How does one small protein grip a surface that mixes a charged, polar pocket with exposed hydrophobic side chains? Polar groups need partners to replace the water they lose, while nonpolar ones need a close fit. That is the problem posed by this site on 2,3-bisphosphoglycerate-dependent phosphoglycerate mutase from Gammaproteobacteria.

Target sequence: MATIYLLRHGQASFGQHDYDRLSPLGERQALITGEWLAALGKTFKLAGCGTLLRQQQTLTGVHSGMGNADKVPDLTLPGLNELDVDDLVLTANPEYTDRKALDAAIAKMPNPALAFFEAYRTALARWTSGEHDSEYQESWPQFKIRTLDAIQQTASKLGEHDSAVLVSSGGAISAIMLQLLNIPDDEVFNLNQQIHNASITMIKVRRGKLSLHSFNSYAHLEVKGEQKLLTRI

Starting minibinder, 72 residues: DEEEEERILASAEELEEILSEDDLEQLVEAQEEAEASGGAAPFAGSDSPVAQMAPYAKSIKRDLELLERYRR

Here is the predicted structure of the unmutated complex.
């Protein structure tokens, strides 16, 4: 039986500059995760991530924590890339030409935070409904297929007792979970919002079949005794 | 207005369920840092639904404080 360790990237940076990179906390989360995996005696035949910088940096931090700081990814799997929030919200609200215009309109509402939250939930429900697929840059079925294909592609390269480590994002992990467990598509938001930065989801591979072993494990961060390490942003 | 306060408290209860206190503190710090440096958007490109609320972080904090006082 082979095992895939599917990680959510560490906390992404906010602020003036590059949002597609880890924050200092995110880098620390990745390092701790790598140290934890090494303490468990894990070795990986394959290491991979999508094309997003925050995913690549998380894998680098994991390798550093495992004592392999110079290791590069064996696999680059665009199927592990996150969903495009802007495509979702702008397609559902076509009166706005870009995200800046949408955000400005929301900012004028009586309760902007709730307005954005409801707009996001509505856009996500619309995307997953199956009734509007042709309107999106990437439909929900296309997103589901590519995320699971990335896992199956990795699984096909593993022999018995082999392990792989993959870094992805919350939306992609949620889509994989929905498919492994036959969870209804309209639960995607509820799963996604639970997933912690640098959490570990373990998937077992047996005779080409995938099964969940554990979901959203972050005990390795909890044992440090610092509440700030436990983030979902 | 009484109806407006009820909407604020109801939305605060919903947001309380999805935001940890630590997440909110980090969003507030990001918003303050952007304001101090002249207003670049703090979170463009984030894949987190929670992080997408960063522009509203101080408003959320105010609403959660109101909810706490209402409960007392």
């Amino acid at each position: 039986m082979a095992t895939i360790y599917l990680l959510r990237h560490g906390q992404a940076s906010f602020g003036q500059h590059d949002y597609d990179r880890l924050s200092p906390l995110g880098e620390r989360q990745a390092l701790i995760t790598g140290e934890w995996l090494a303490a468990l005696g894990k070795t990986f035949k394959l290491a991979g991530c999508g094309t997003l910088l925050r995913q690549q940096q998380t894998l680098t931090g994991v390798h550093s924590g495992m004592g392999n700081a110079d290791k590069v990814p064996d696999l680059t799997l665009p199927g592990l890339n996150e969903l495009d929030v802007d495509d979702l919200v702008l397609t559902a609200n076509p009166e706005y030409t870009d995200r800046k215009a949408l955000d400005a309109a929301i900012a004028k509402m009586p309760n902007p935070a709730l307005a954005f939250f409801e707009a996001y939930r509505t856009a996500l429900a619309r995307w997953t409904s199956g009734e509007h697929d042709s309107e999106y840059q990437e439909s929900w079925p296309q997103f589901k297929i590519r995320t699971l294909d990335a896992i199956q592609q990795t699984a096909s390269k593993l022999g018995e007792h082999d392990s792989a480590v993959l870094v992805s994002s919350g939306g992609a992990i949620s889509a994989i979970m929905l498919q492994l467990l036959n969870i209804p598509d309209d639960e995607v938001f509820n799963l996604n919002q639970q997933i912690h930065n640098a959490s570990i989801t373990m998937i077992k591979v047996r005779r080409g079949k995938l099964s969940l072993h554990s979901f959203n494990s972050y005990a390795h961060l909890e044992v440090k005794g610092e509440q700030k390490l436990l983030t979902r942003i | 207005d009484e109806e407006e306060e009820e909407r604020i408290l109801a939305s605060a209860e919903e947001l309380e369920e999805i935001l940890s206190e630590d997440d909110l503190e980090q969003l507030v710090e990001a918003q303050e840092e952007a304001e101090a440096s002249g207003g670049a958007a703090p979170f463009a490109g984030s894949d987190s639904p929670v992080a997408q609320m960063a522009p509203y972080a101080k408003s959320i904090k105010r609403d959660l404080e109101l909810l706490e006082r209402y409960r007392r």

Nothing here is measured: the structures and all effects on binding are a model's predictions. Each variant is made from the incumbent, the best design so far, and its changes carry forward only if it takes over that role.

Q: Glu4, in the binder's first helix, grazes target Pro110. What follows from changing Glu4 to Leu?

A: Predicted affinity increases, and this variant becomes the incumbent. The leucine only brushes target Leu114, and contacts with target Phe14 and Ile233 are lost elsewhere, so the contacts do not explain the gain.

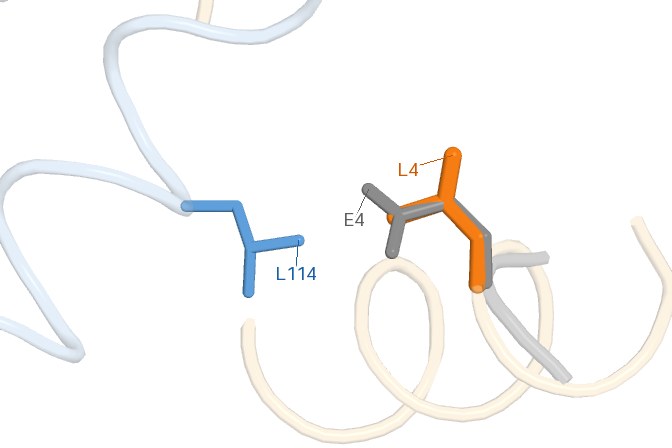
Glu4 to Leu near target Leu114, with the old side chain gray, the new one orange and the target blue. The close-ups each come from a single predicted structure, whose polar contacts are dashed; some don't hold up in repeat predictions, and the text doesn't count them.

Q: Binder Asp23 rests against target Ile233, and loop residue Ala44 skims target Tyr19 and Arg54. What about Asp23 to Leu with Ala44 to Phe?

A: The variant is predicted to bind more weakly. The phenylalanine reaches target Arg99, but the leucine makes only glancing contact, and binder Leu27 leaves target Phe14. Either change could be responsible.

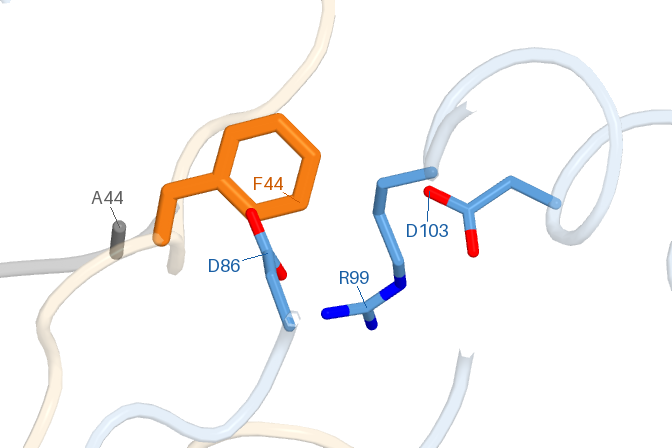
Ala44 to Phe, with target Asp86, Arg99 and Asp103.

Q: Binder Ile18 lies against target Gln193, and binder Glu33 against target Gln16. How do Ile18 to Asn and Glu33 to Ser fare?

A: They are predicted to be tolerated, and the incumbent stays. The asparagine keeps the contact and adds a hydrogen bond to target Gln194, perhaps offsetting the serine's lack of a steady partner.

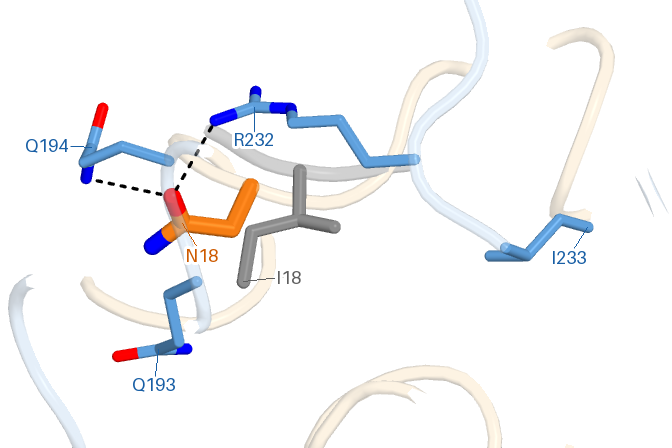
Ile18 to Asn, with target Gln193 and Gln194.

Q: In the binder's loop, Phe43 contacts target Phe14 and Tyr19. What does Phe43 to Gln do?

A: Predicted affinity is about the same, and the change is not kept. Glutamine still meets target Tyr19, though not Phe14, suggesting that an aromatic ring is dispensable here.

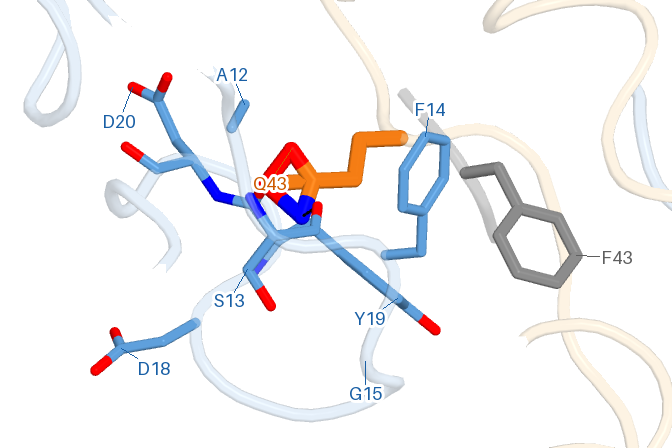
Phe43 to Gln, with target Phe14 and Tyr19.

Q: Nearby, the backbone of binder Gly45 hydrogen-bonds to target Arg54. What if Gly45 to Ile accompanies Phe43 to Thr, which again removes the ring?

A: Predicted binding is essentially unchanged, leaving the incumbent in place. Both new residues touch the target only lightly. Added contacts, from binder Val50 to target Ile233 and binder Gln52 to target Tyr120, may compensate.

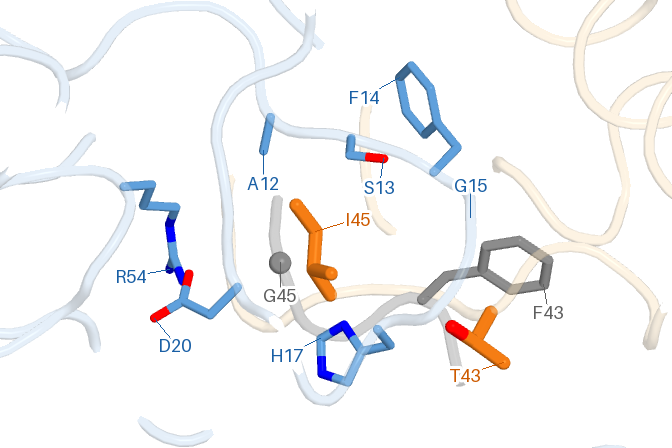
Gly45 to Ile and Phe43 to Thr, with target Ala12, Ser13, His17 and Arg54.

Q: Binder Pro42 sits against target Tyr19, as Ile18 does against target Gln193. What comes of Ile18 to Val with Pro42 to Val?

A: The pair is predicted to boost binding, and both join Leu4 in the incumbent. Each valine keeps its predecessor's partner, while binder Ile8, Asp22 and Gln26 gain contacts with target Leu114, Lys228 and Phe14, respectively. The whole binder may settle better, though neither change can be credited alone.

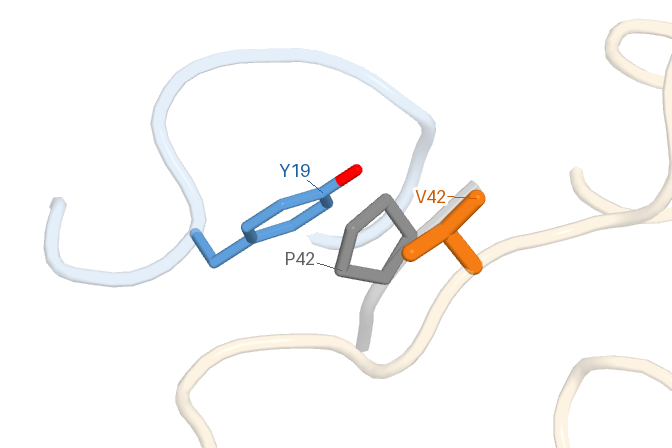
Pro42 to Val beside target Tyr19.

Q: Gln52, in the binder's third helix, touches target Val85 and Phe116 and hydrogen-bonds to Arg99; binder Ile60 grazes target Ala113. How about Gln52 to Ile with Ile60 to Tyr?

A: Predicted affinity is lower. The isoleucine meets target Phe116 and Tyr120, and the tyrosine leans on target Ala113, but the hydrogen bond is gone. Its loss may outweigh the added nonpolar contact.

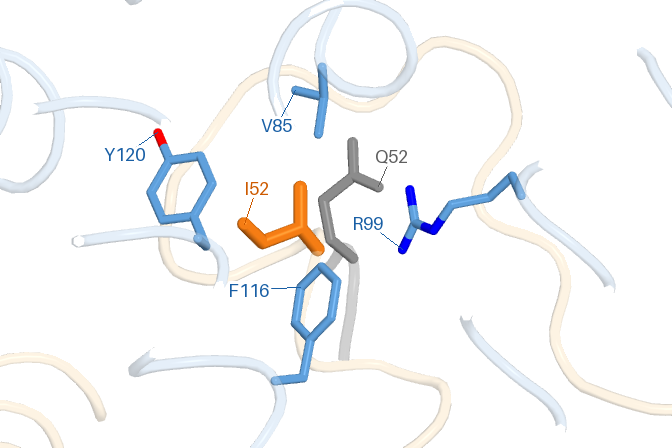
Gln52 to Ile, with target Val85, Arg99, Phe116 and Tyr120.

Q: Binder Arg7 lies along target Leu114 and forms a salt bridge with Glu118, while binder Pro49 nestles against target Tyr120 and Phe189. What happens with Arg7 to Thr and Pro49 to Tyr?

A: Predicted affinity decreases sharply. The tyrosine additionally reaches target Phe117 and Gln193, but the threonine cannot form the salt bridge, and binder Glu14 loses its own with target Arg121. Lost charge, added bulk or both may loosen the first helix.

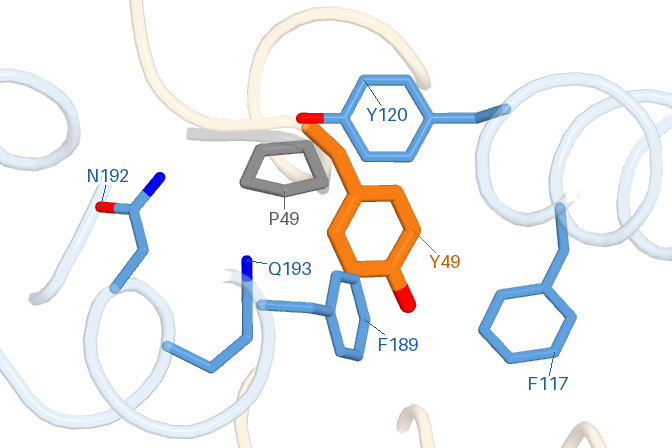
Pro49 to Tyr, with target Phe117, Tyr120, Phe189 and Gln193.

Q: Binder Leu15 and Leu27 cover target Phe117 and Phe14, respectively, and binder Asp63 hydrogen-bonds to target Asn111. What of Leu15 to Asp, Leu27 to Tyr and Asp63 to Glu?

A: The combination is predicted to be severely damaging, and the binder can no longer be placed reliably. Burying a carboxylate against a phenyl ring is a plausible cost, but there are no dependable contacts to confirm it.

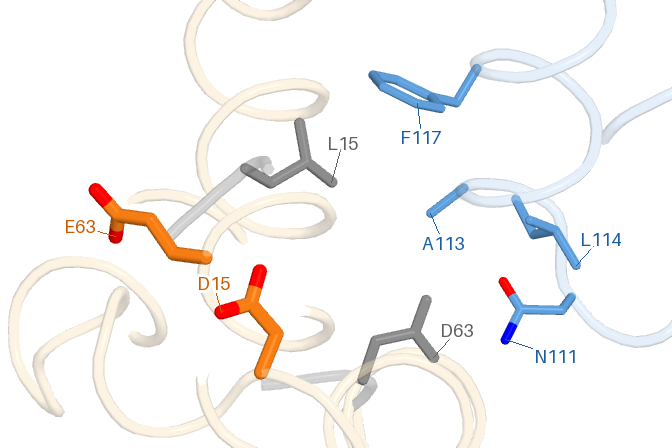
Asp63 to Glu and Leu15 to Asp, overlaid on the incumbent's pose, with target Asn111 and Phe117.

Q: Binder Ala51 lightly touches target Phe14 and Ile233. What if Ala51 to Arg is paired with Arg7 to Val, replacing the partner of target Glu118?

A: This variant is predicted to bind far more weakly. The new arginine hydrogen-bonds to the target backbone at Ala12, Ser13 and Ile233, yet the valine has no salt bridge, and other first-helix contacts disappear. The new bonds apparently cannot repay those losses or any crowding.

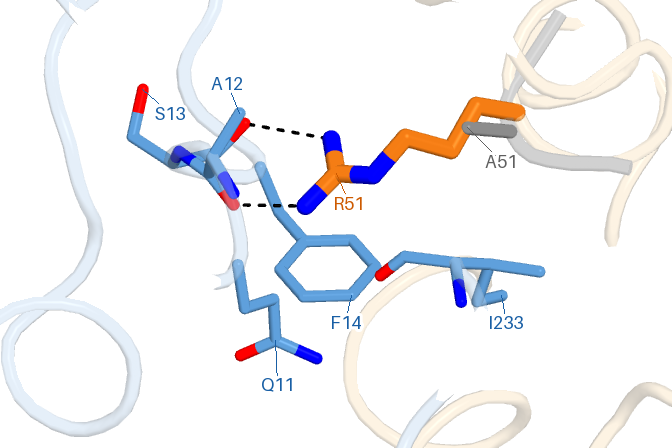
Ala51 to Arg, with target Ala12, Ser13, Phe14 and Ile233.

Q: Ser59, in the binder's fourth helix, hydrogen-bonds to target Asn111 and the Ala113 backbone, while binder Asp23 adjoins target Ile233. How do Asp23 to Arg and Ser59 to Phe fare?

A: They are predicted to diminish binding, and the binder shifts. The arginine bonds to target Gln193 but approaches the like-charged Arg232; the phenylalanine meets target Ala107 and Pro112 without the serine's hydrogen bonds. Either effect could contribute.

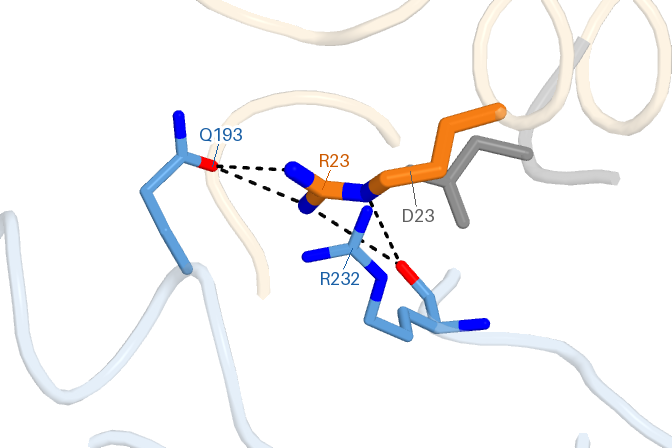
Asp23 to Arg, with the old binder overlaid on the new pose, near target Gln193 and Arg232.

Q: With binder Gly45 bonded to target Arg54 and binder Ser59 to target Asn111, what follows from Gly45 to Glu plus Ser59 to Glu?

A: Predicted affinity is much lower. Glu45 keeps the backbone bond, and Glu59 still bonds to the backbone of target Ala113, but no longer to Asn111. Since both variants that replace this serine lose ground, a small polar side chain may fit best, although neither isolates it.

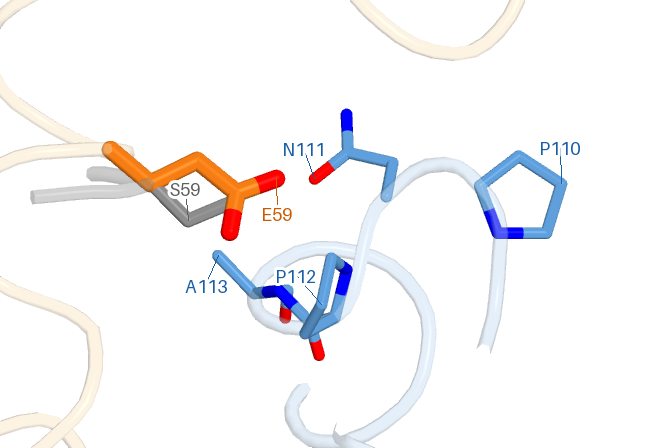
Ser59 to Glu, with target Asn111, Pro112 and Ala113.

Q: Binder Met53 fits among target Ala113, Phe116 and Phe117. What does Met53 to Tyr do?

A: Predicted affinity decreases. The tyrosine leaves that patch and contacts target Ile233 instead. Flexible methionine probably follows a contour that a rigid ring cannot.

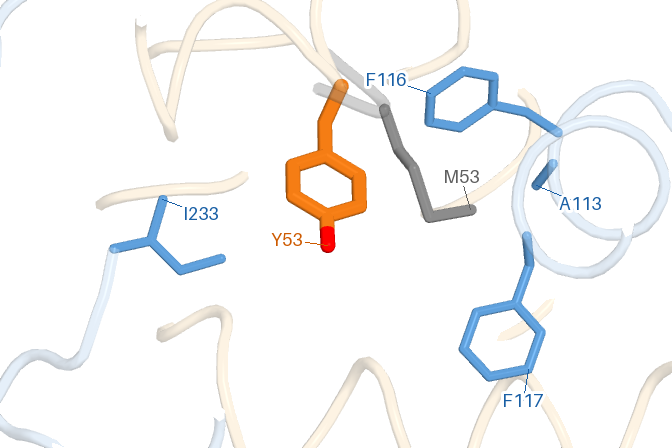
Met53 to Tyr, with target Ala113, Phe116, Phe117 and Ile233.

Q: Binder Leu27 presses on target Phe14, which binder Ala51 just brushes. What about Leu27 to Ala with Ala51 to Glu?

A: The pair is predicted to diminish binding greatly. The glutamate gains a salt bridge with target Arg8, but neither position now touches target Phe14. Uncovering that ring, or forcing a charged group into limited space, may cost more than the bridge returns.

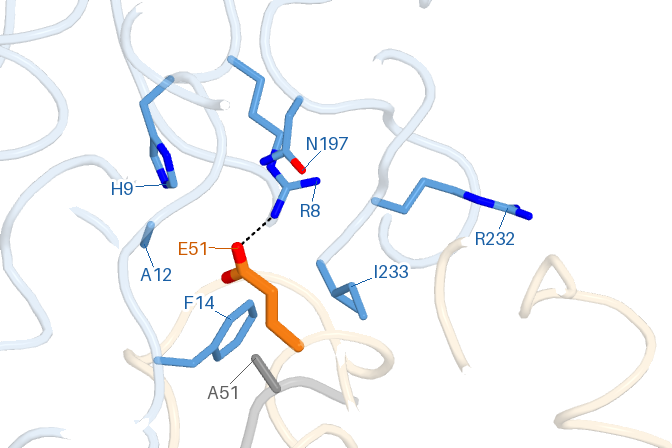
Ala51 to Glu, with target Arg8, Phe14 and Ile233.

Q: Binder Asp47 reaches from the loop into the polar pocket, pairing with target Arg8 and hydrogen-bonding to His9 and the Gly170 backbone, close to the like-charged Glu82. What is the effect of Asp47 to Glu?

A: It is predicted to be tolerated, with no gain, so aspartate stays. Glutamate loses the histidine bond but retains the salt bridge and backbone bond, suggesting that the pocket accepts a carboxylate at either length.

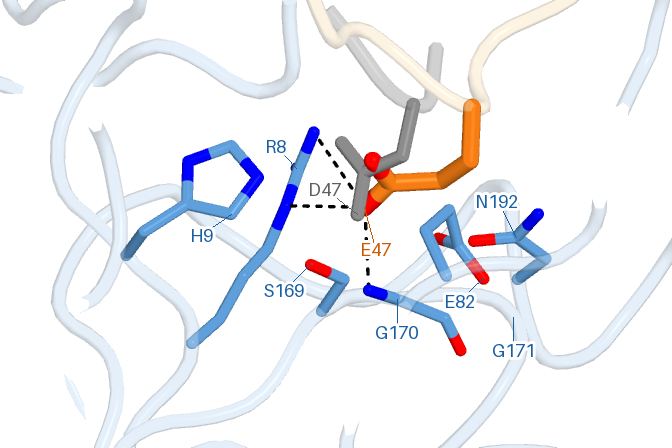
Asp47 to Glu, with target Arg8, His9, Glu82 and Gly170.

Q: Binder Ala51 lies just within reach of target Phe14 and Ile233. How does Ala51 to Met fare alone?

A: The variant is predicted to bind more weakly. Methionine engages both neighbours more fully, but binder Asp22 leaves target Lys228 and binder Ser37 loses its bond to target Gln16. Extra bulk may displace the second helix, consistent with the arginine and glutamate variants also losing ground.

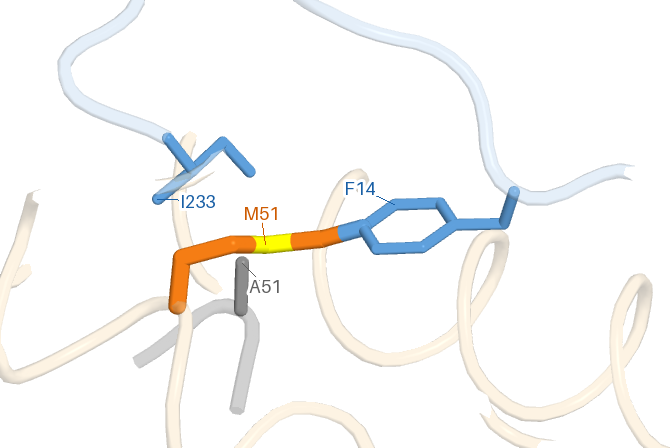
Ala51 to Met, with target Phe14 and Ile233.

Q: Binder Ser48 touches target Ile233, and binder Asp63 bonds to target Asn111. Binder Tyr56 lies among target Ile106, Pro112, Ala113 and Phe116 and hydrogen-bonds to Asp103. What comes of Ser48 to Arg, Tyr56 to Ile and Asp63 to Leu?

A: Predicted affinity is far lower, and no trustworthy bound arrangement emerges. Lost hydrogen bonds, the missing ring or a positive charge near the target's arginines could each be to blame.

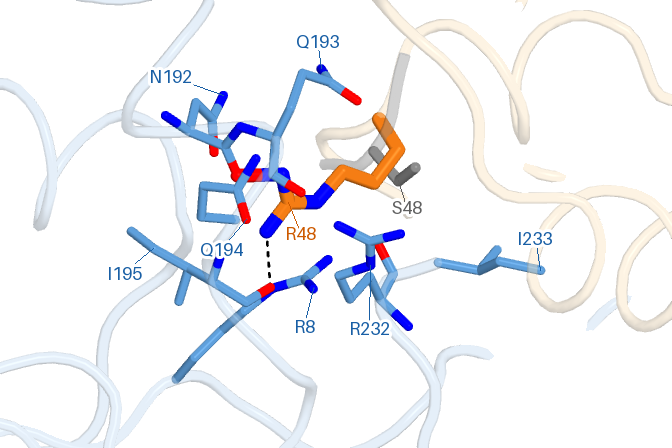
Ser48 to Arg, with target Arg8, Arg232 and Ile233.

Q: Binder Ser46 skims target Ile233, while binder Gln52 and Asp63 hydrogen-bond to target Arg99 and Asn111, respectively. What happens with Ser46 to Gly, Gln52 to Asn and Asp63 to Asn?

A: Together they are predicted to be advantageous, and all enter the incumbent. The glycine grazes target Arg54 and Val85. Asn52 stays against target Val85 and Phe116 and bonds to Arg99 through its own backbone, while Asn63 keeps its hydrogen bond. Glycine may relax the loop, but such similar contacts offer no clear explanation.

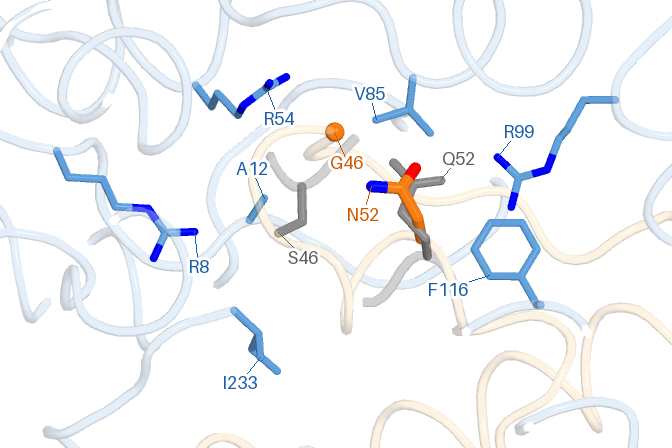
Gln52 to Asn and Ser46 to Gly, with target Arg54, Val85, Arg99 and Phe116.

That variant is the best overall and is predicted to bind far more tightly than the start, with a confidently modelled interface. It carries Glu4 to Leu, Ile18 to Val, Pro42 to Val, Ser46 to Gly, Gln52 to Asn and Asp63 to Asn.

Final sequence: DEELEERILASAEELEEVLSEDDLEQLVEAQEEAEASGGAAVFAGGDSPVANMAPYAKSIKRNLELLERYRR

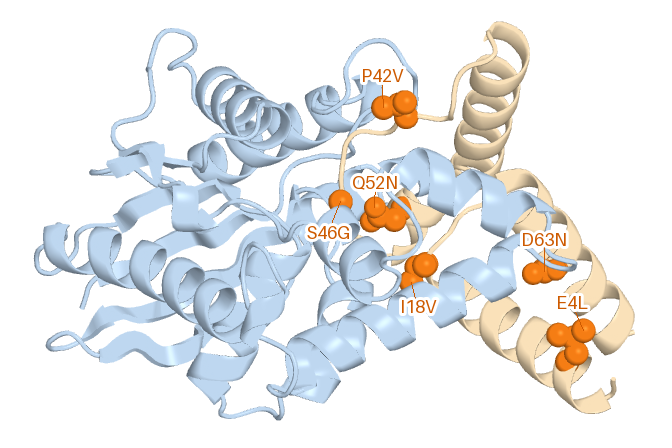
The final complex, with the target pale blue, the binder pale orange and side chains that differ from the start as orange spheres.

For this target, the predictions favor well-fitted hydrophobic cover for its aromatic rings: binder Leu15 on target Phe117, Met53 on target Phe116 and Phe117, Leu27 on target Phe14, Pro49 on target Tyr120 and Phe189, and Tyr56 on target Phe116. Around these, they favor a carboxylate at binder position 47 for target Arg8, an arginine at 7 for target Glu118, an amide at 52 near target Arg99, and compact hydrogen-bonding residues at 59 and 63 for target Asn111. Most of these preferences are inferred from grouped changes; those at 47 and 53 rest on single ones.

Binder position 43 accepts polar replacements, whereas 51 appears best kept small. The predictions argue against tyrosine at 53, and more tentatively against charge on the hydrophobic patches or arginine beside the target's own arginines. Above all, they disfavor gaining a local contact at the expense of those the rest of the binder already makes.